# Reshaping a minibinder for holo-[acyl-carrier-protein] synthase

Our target is holo-[acyl-carrier-protein] synthase from Hydrogenibacillus, an enzyme that attaches the phosphopantetheine arm to acyl carrier protein. The site spans a set of helices, a loop and the neighboring strands.

Here is the target, possibly one domain of the full protein: MIVGVGIDLVDQARLARLLERRPRFIERVLTPAERAALPAEGRRRLEFISGRFAAKEALAKAFGTGIGGRFSFQDISLLPGPGGRPAVRAEGDRLKAALGAPGDVRIHVAISHERSHTVAVAIVERWSSAPRLDIDMG

And here is our starting design, an 83-residue minibinder: DLYARDRLLLDEIENDLYAPDPEARLRYAAEKAREAAEKYGLTVDAEIERDADGNVVGTLTFRRPDGSVVTTDRKTYYVSSNQ

Computed backbone of the complex, before any changes:
């Protein structure tokens, strides 16, 4: 059963300007593992940063916690997975705490780059004999 | 701690990162939300309105096939000095 959904939208041109003015943005938003996979330059670099930022915002909404509550940018990595799709990896134990109840949880992330924007959608699915977690995004 | 640093970062970048036309942004987000949610059998209801102070308020409601609500994503864009 789907128990959480989040979406975020990022203007790529504004992000590019932000990166020029705030050099520590990348270190704050990307984990060490993500930074190791970061493209060196160009549009692929911008899309990589934009995609991870938007996806983490969407995930935080899907968990009902928001960034800075029980969820940090450093708690999760989106790394290349099968078929080139981003795979979600928990960094440490805080993602488990944000999920609340025990059970089988599946996280789906879709990232799209269209013209000048990046969209990320995050979906949290739970199934198991354990009690279901209902998430209110408020 | 990491939580406080993340909150401060988001507060500092809000105006720098997000487009100035919140109504157009909300419509585009709703379109993309419907496309993504449809794959999982969800529907999305989008409401865009203005509050008493003229702020733009966008609400996306995600529903399961049985009509029950999964979540409601509500965002207010506060009116600022001339755009």
């Amino acid at each position: 059963m789907i128990v959480g959904v989040g979406i975020d939208l990022v203007d790529q041109a504004r992000l590019a300007r932000l990166l020029e003015r705030r050099p520590r943005f990348i270190e704050r938003v990307l984990t060490p593992a993500e930074r190791a996979a970061l493209p060196a330059e160009g549009r692929r670099r911008l899309e990589f940063i934009s995609g991870r930022f938007a996806a983490k915002e969407a995930l935080a909404k899907a968990f009902g916690t928001g960034i800075g509550g029980r969820f940090s940018f450093q708690d999760i990595s989106l790394l290349p997975g099968p078929g080139g799709r981003p795979a979600v990896r928990a960094e440490g134990d805080r993602l488990k705490a944000a999920l609340g109840a025990p059970g089988d949880v599946r996280i789906h992330v879709a990232i799209s780059h269209e013209r000048s924007h990046t969209v990320a959608v995050a979906i949290v699915e739970r199934w198991s004999s354990a009690p279901r977690l209902d998430i209110d995004m408020g | 701690d990491l939580y406080a640093r993340d909150r401060l970062l988001l507060d500092e970048i809000e105006n720098d990162l997000y487009a100035p036309d919140p109504e157009a942004r909300l419509r585009y987000a709703a379109e993309k939300a419907r496309e993504a949610a449809e794959k999982y059998g969800l529907t999305v209801d989008a409401e865009i309105e203005r509050d008493a102070d003229g702020n733009v308020v966008g609400t996306l409601t995600f529903r399961r096939p049985d009509g029950s609500v999964v979540t409601t994503d509500r965002k207010t864009y506060y009116v600022s000095s001339n755009q």

The binder's first helix lies along the target's helices and loop, while its second helix and third strand meet the target's strands. Each variant is built on the best design so far, which we call the baseline. Every structure and binding outcome here is computed by a model, not measured.

## A29R

Binding-wise, the A29R variant is predicted to be unchanged. Ala29, on the binder's second helix, only grazes the target's Ile7. Arginine brings a positive charge near the target's Lys61 without finding a partner, and some hydrogen bonds elsewhere disappear. We keep the starting design.

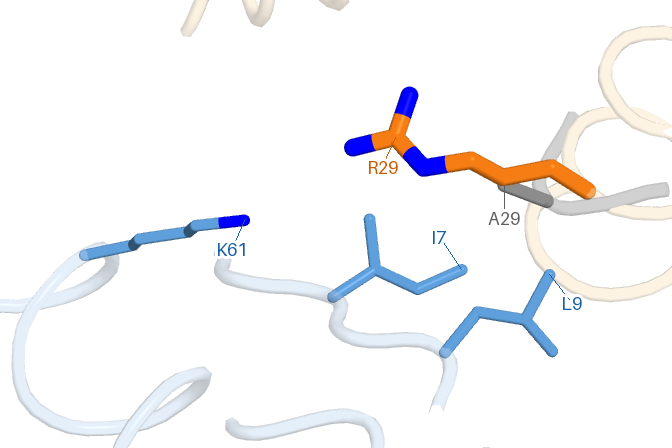
A29R beside the target's Ile7, Leu9 and Lys61, with the old side chain gray, the new one orange and target residues blue. Only one of the repeated predictions is pictured each time, with dashes for its possible hydrogen bonds; the text counts only contacts that most of the models share.

## E12D

Against the baseline, E12D is predicted to leave binding about the same. Glu12, on the first helix, forms a salt bridge with the target's Arg22, and the shorter aspartate forms it too. Apparently either acid can reach, and the baseline stays.

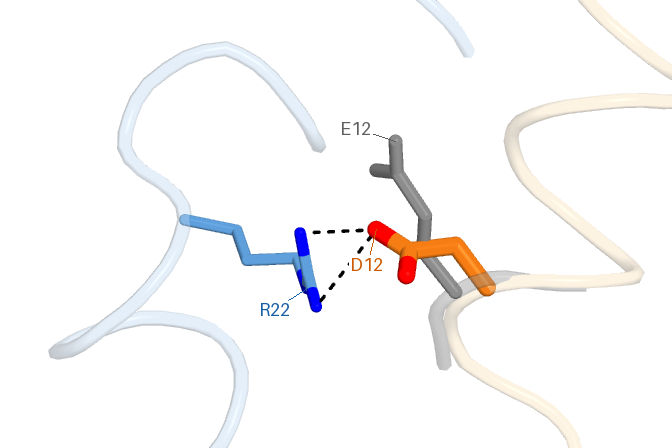
E12D and the target's Arg22.

## Y3F, A36S and T71D

In our computational screen, Y3F, A36S and T71D together weaken binding. In the baseline, Tyr3 on the first helix rests against the target's Gly68, Arg70, Phe71, Ser72 and Arg94. Ala36 on the second helix touches the target's Val121, and Thr71 on the third strand touches its Val5.

The model cannot place this variant reliably. Losing a hydroxyl might matter, as might putting more polar groups against valines, but we cannot separate the changes. We keep none.

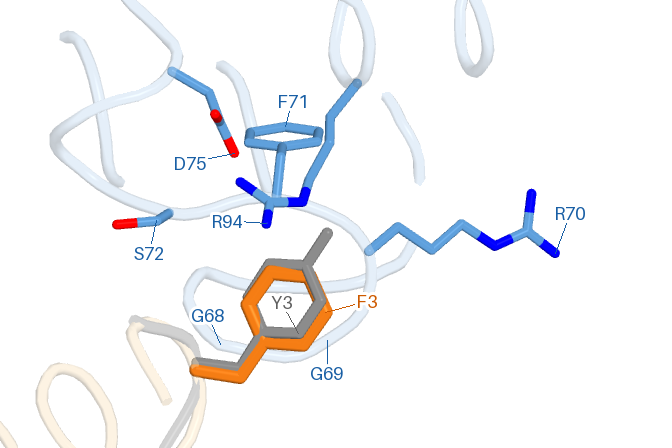
Y3F beside the target's Gly68 to Ser72, Asp75 and Arg94.

## D73N

It seems from the model that the D73N variant binds more strongly than the baseline. Asp73, on the third strand, forms a salt bridge with the target's Lys61. Asparagine gives that up, but stays against the lysine and hydrogen-bonds to the backbone of the target's Val5 and Ile7. Nearby, the binder's Ala33 settles against that Ile7.

Why trade away a charge pair? An amide can both donate and accept hydrogen bonds, which probably suits an exposed strand backbone better than a carboxylate does. This becomes our baseline.

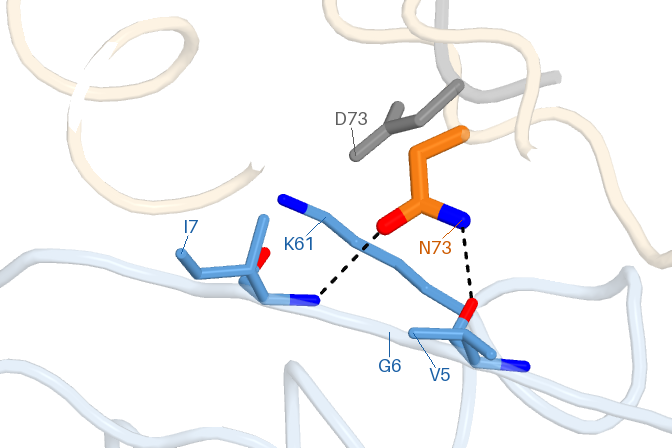
D73N with the target's Val5, Gly6, Ile7 and Lys61.

## D16E

There is reason to expect that D16E makes binding neither stronger nor weaker. Asp16, on the first helix, pairs with the target's Arg21. Glutamate pairs with Arg22 instead, keeping the backbone hydrogen bond to the target's Arg14. This looks like an even exchange of partners, and we stay with aspartate.

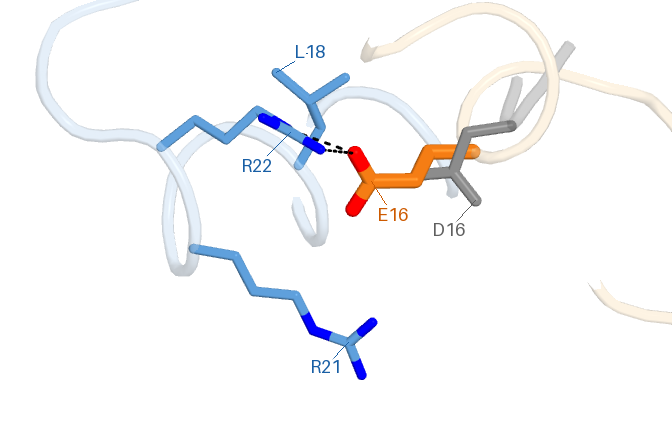
D16E near the target's Leu18, Arg21 and Arg22.

## R7A, K32Q and R64Y

Binding-wise, the variant with R7A, K32Q and R64Y is predicted to be severely impaired. Arg7, on the first helix, skims the target's loop around Gly68. Lys32, on the second, pairs with the target's Glu114 and leans on Val119. Arg64, in a loop, touches the target's Met1 and hydrogen-bonds to the Ile2 backbone.

The variant has no trustworthy bound structure. It removes positive side chains from separate parts of the interface, and we cannot tell which loss matters. The baseline stands.

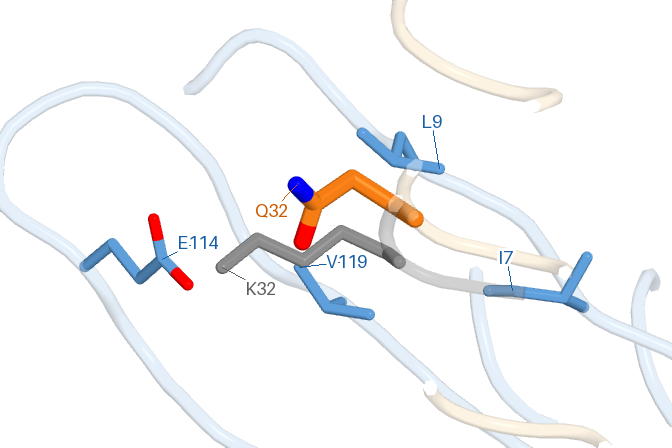
K32Q, with the variant laid onto the earlier design's pose, near the target's Ile7, Leu9, Glu114 and Val119.

## Y28D

Against the baseline, Y28D is predicted to give a poorer binder. Tyr28, on the second helix, lies against the target's Leu9 and His117 and hydrogen-bonds to its Glu114. Of these, aspartate retains only Leu9. A short acid probably cannot cover the surface that the ring does, and it is a poor partner for glutamate. We keep tyrosine.

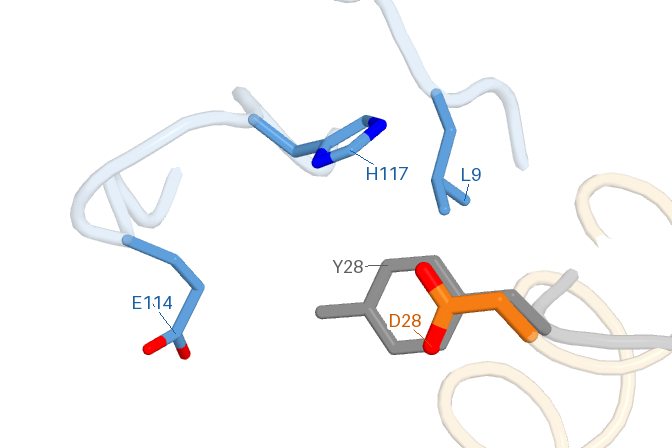
Y28D with the target's Leu9, Glu114 and His117.

## A29G

In our computational screen, A29G leaves binding essentially unchanged. The binder's Ala29 just brushes the target's Ile7 and Leu9, and glycine does likewise. The methyl group seems to contribute little, and the baseline stays.

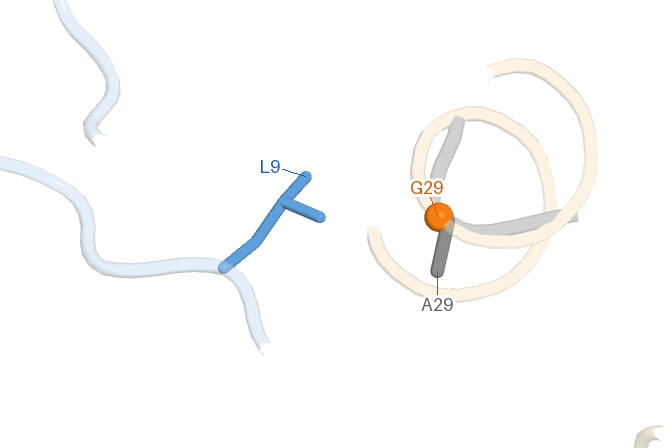
A29G beside the target's Leu9.

## L10M, E14D and L17F

It seems from the model that the variant with L10M, E14D and L17F binds about as strongly as the baseline. All three sit on the first helix. Methionine keeps Leu10's contacts with the target's Phe53, Ile67 and Phe73, and adds Glu57. Aspartate withdraws from that same Glu57, whose charge may repel the binder's Glu14.

Phenylalanine at position 17 keeps the target's Arg14 and Leu18, but loses Leu15, Phe53 and a backbone hydrogen bond. Gains and losses may cancel, and we adopt none of these changes.

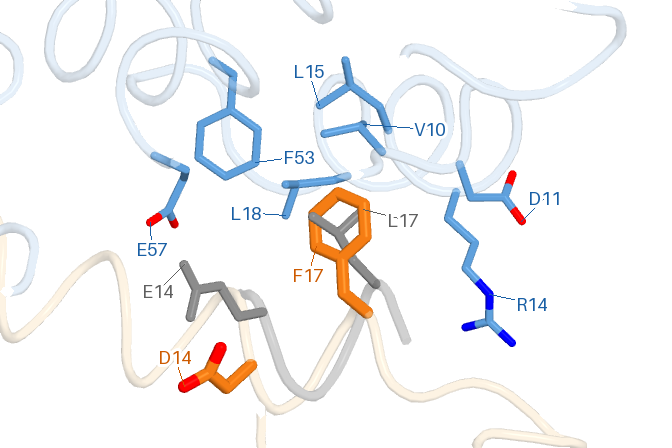
L17F and E14D near the target's Arg14, Leu15, Leu18, Phe53 and Glu57.

## R25E

There is reason to expect that R25E makes binding stronger. Arg25, on the second helix, hydrogen-bonds to the target's His117. Glutamate preserves that bond and adds a salt bridge to the target's Arg14, although it also approaches the negative Asp11. An acid plausibly suits the neighborhood of Arg14 better than another arginine does. We carry R25E forward.

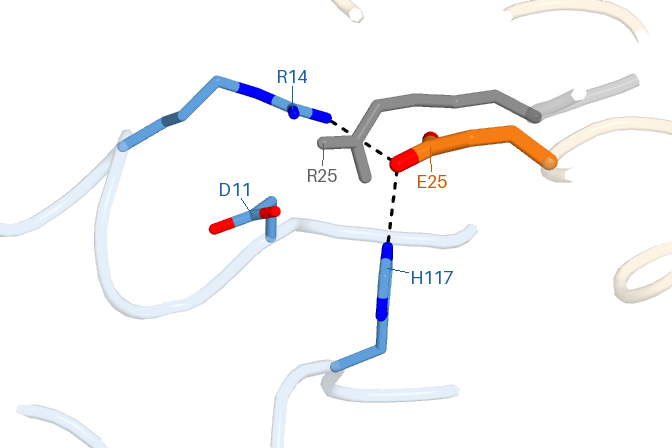
R25E with the target's Asp11, Arg14 and His117.

## A29R with Glu25 in place

Binding-wise, A29R on this baseline is predicted to make no real difference. Ala29 now rests on the target's Leu9. Arginine keeps that contact, but again sits near the target's Lys61 without a salt bridge. We retain alanine.

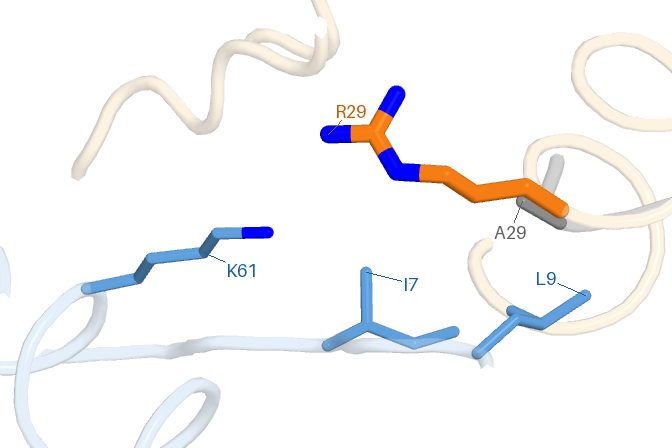
A29R near the target's Ile7, Leu9 and Lys61.

## E25R, A29L and L42I

Against the baseline, E25R, A29L and L42I together are predicted to make a poorer binder. Arginine at position 25 touches the target's Leu9 but loses glutamate's bonds to Arg14 and His117. Leucine at 29 extends from the target's Leu9 to Ile7 and Val119. In the binder's loop, isoleucine at 42 meets the target's Ile2, just as leucine does.

Undoing R25E is a natural suspect, though this variant does not isolate it and contacts also shift along the first helix. The baseline holds.

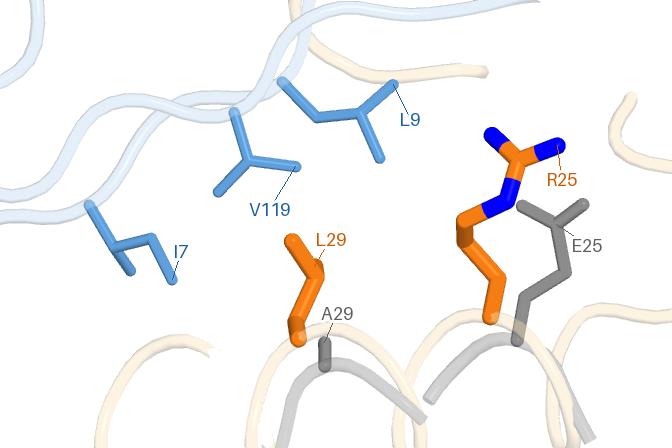
E25R and A29L, with the old binder laid onto the new pose, near the target's Ile7, Leu9 and Val119.

## P20S

In our computational screen, P20S strengthens binding. Position 20 lies in the loop between the binder's helices, where both proline and serine make only glancing contact with the target's Arg14. Meanwhile, the binder's Glu25 loses its salt bridge to that arginine, so that pairing appears dispensable.

The contacts do not explain the gain. Perhaps removing proline's backbone constraint lets the loop settle differently. Ser20 joins the baseline.

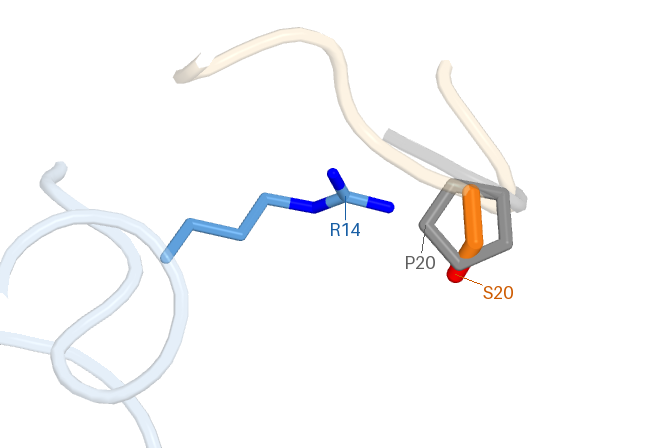
P20S beside the target's Arg14.

## E25D, A29R and Y40N

It seems from the model that the variant with E25D, A29R and Y40N binds more strongly than the baseline. All three lie on the second helix. Aspartate at 25 loses glutamate's hydrogen bond to the target's His117 and hardly reaches it. Asparagine at 40 keeps tyrosine's contact with the target's Ile123 but releases Ile2.

Arg29, though still near the target's Lys61, now forms a salt bridge with its Asp8 and hydrogen-bonds to its Leu9 backbone, which alanine simply touches. Those bonds are an attractive explanation, but A29R alone is predicted to be neutral on both earlier baselines. The credit belongs to the combination, and we carry all three forward.

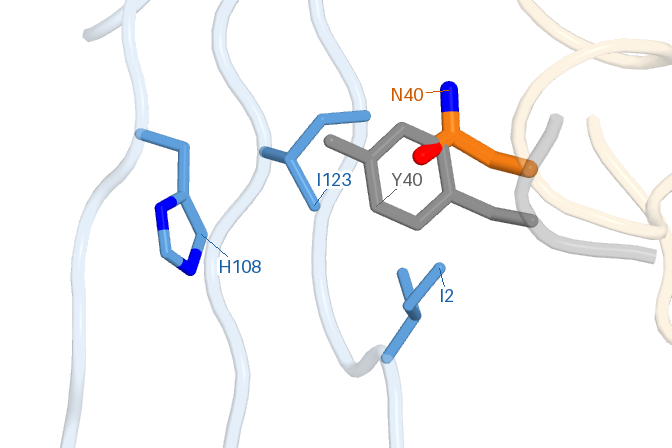
Y40N with the target's Ile2, His108 and Ile123.

## A33Q

There is reason to expect that A33Q makes binding much weaker. Ala33, on the second helix, fits against the target's Ile7. With glutamine, the model finds no dependable way to seat the binder. The likely problem is a long polar side chain in a tight, nonpolar spot. We keep alanine.

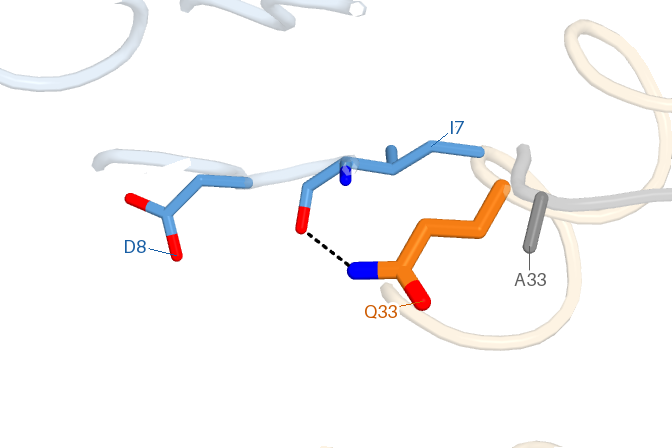
A33Q beside the target's Ile7 and Asp8.

## D6E

Binding-wise, the D6E variant is predicted to be greatly impaired. Asp6, on the first helix, nestles against the target's Ile67, Ser72 and Phe73, hydrogen-bonding to Ser72 and the Phe73 backbone. Glutamate keeps the backbone bond and still touches Ser72, but loses the rest.

The binder's neighboring Arg7 also loses its bond to the target's Gly68 backbone. The extra methylene probably disturbs how the helix sits against this loop. Asp6 stays.

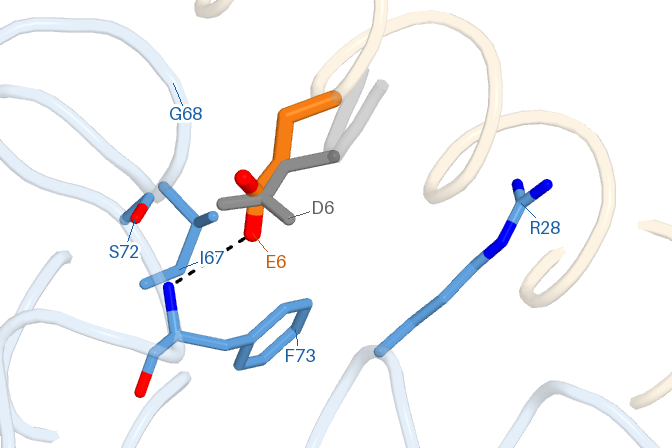
D6E with the target's Arg28, Ile67, Gly68, Ser72 and Phe73.

## S20I

Against the baseline, S20I is predicted to leave binding about the same. Isoleucine, like serine, only skims the target's Arg14. That fits the idea that leaving proline behind matters more than what replaces it. We keep serine.

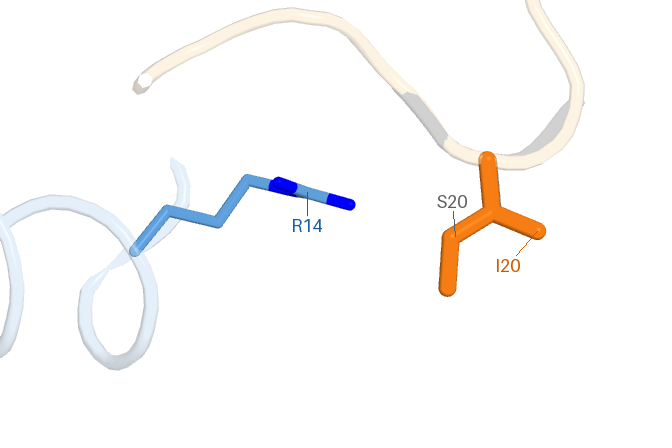
S20I beside the target's Arg14.

## What this target wants

The best design carries P20S, R25D, A29R, Y40N and D73N relative to the start. Its modelled interface is confident, and it is predicted to bind far better than the starting design.

Here is its sequence: DLYARDRLLLDEIENDLYASDPEADLRYRAEKAREAAEKNGLTVDAEIERDADGNVVGTLTFRRPDGSVVTTNRKTYYVSSNQ

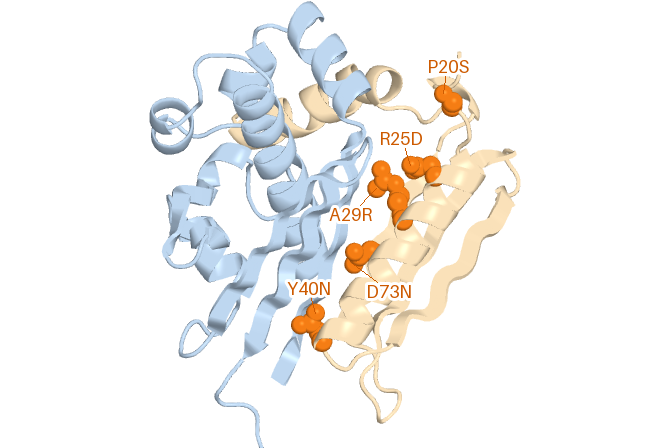
The whole final complex, with the target pale blue, the binder pale orange and side chains that differ from the start as orange spheres.

On the binder's first helix, the predictions favor a short acid at position 6, against the target's Ser72 and Phe73. Nonpolar side chains at 10, 13 and 17 cover the patch around the target's Phe53, while either acid serves at 12 and 16, near its arginines. In the following loop, serine is favored over proline at 20, and isoleucine does about as well as serine.

Along the target's strands, the predictions favor tyrosine at binder position 28, a small residue at 33 and a backbone-bonding amide at 73. They prefer an acid to arginine at 25, and reward Arg29 only in company with Asp25 and Asn40.

They argue against lengthening Asp6, crowding position 33 or swapping Tyr28 for a short acid. Tyr3, Arg7, Lys32, Ala36, Arg64 and Thr71 are also worth preserving, although the evidence for them comes only from grouped changes.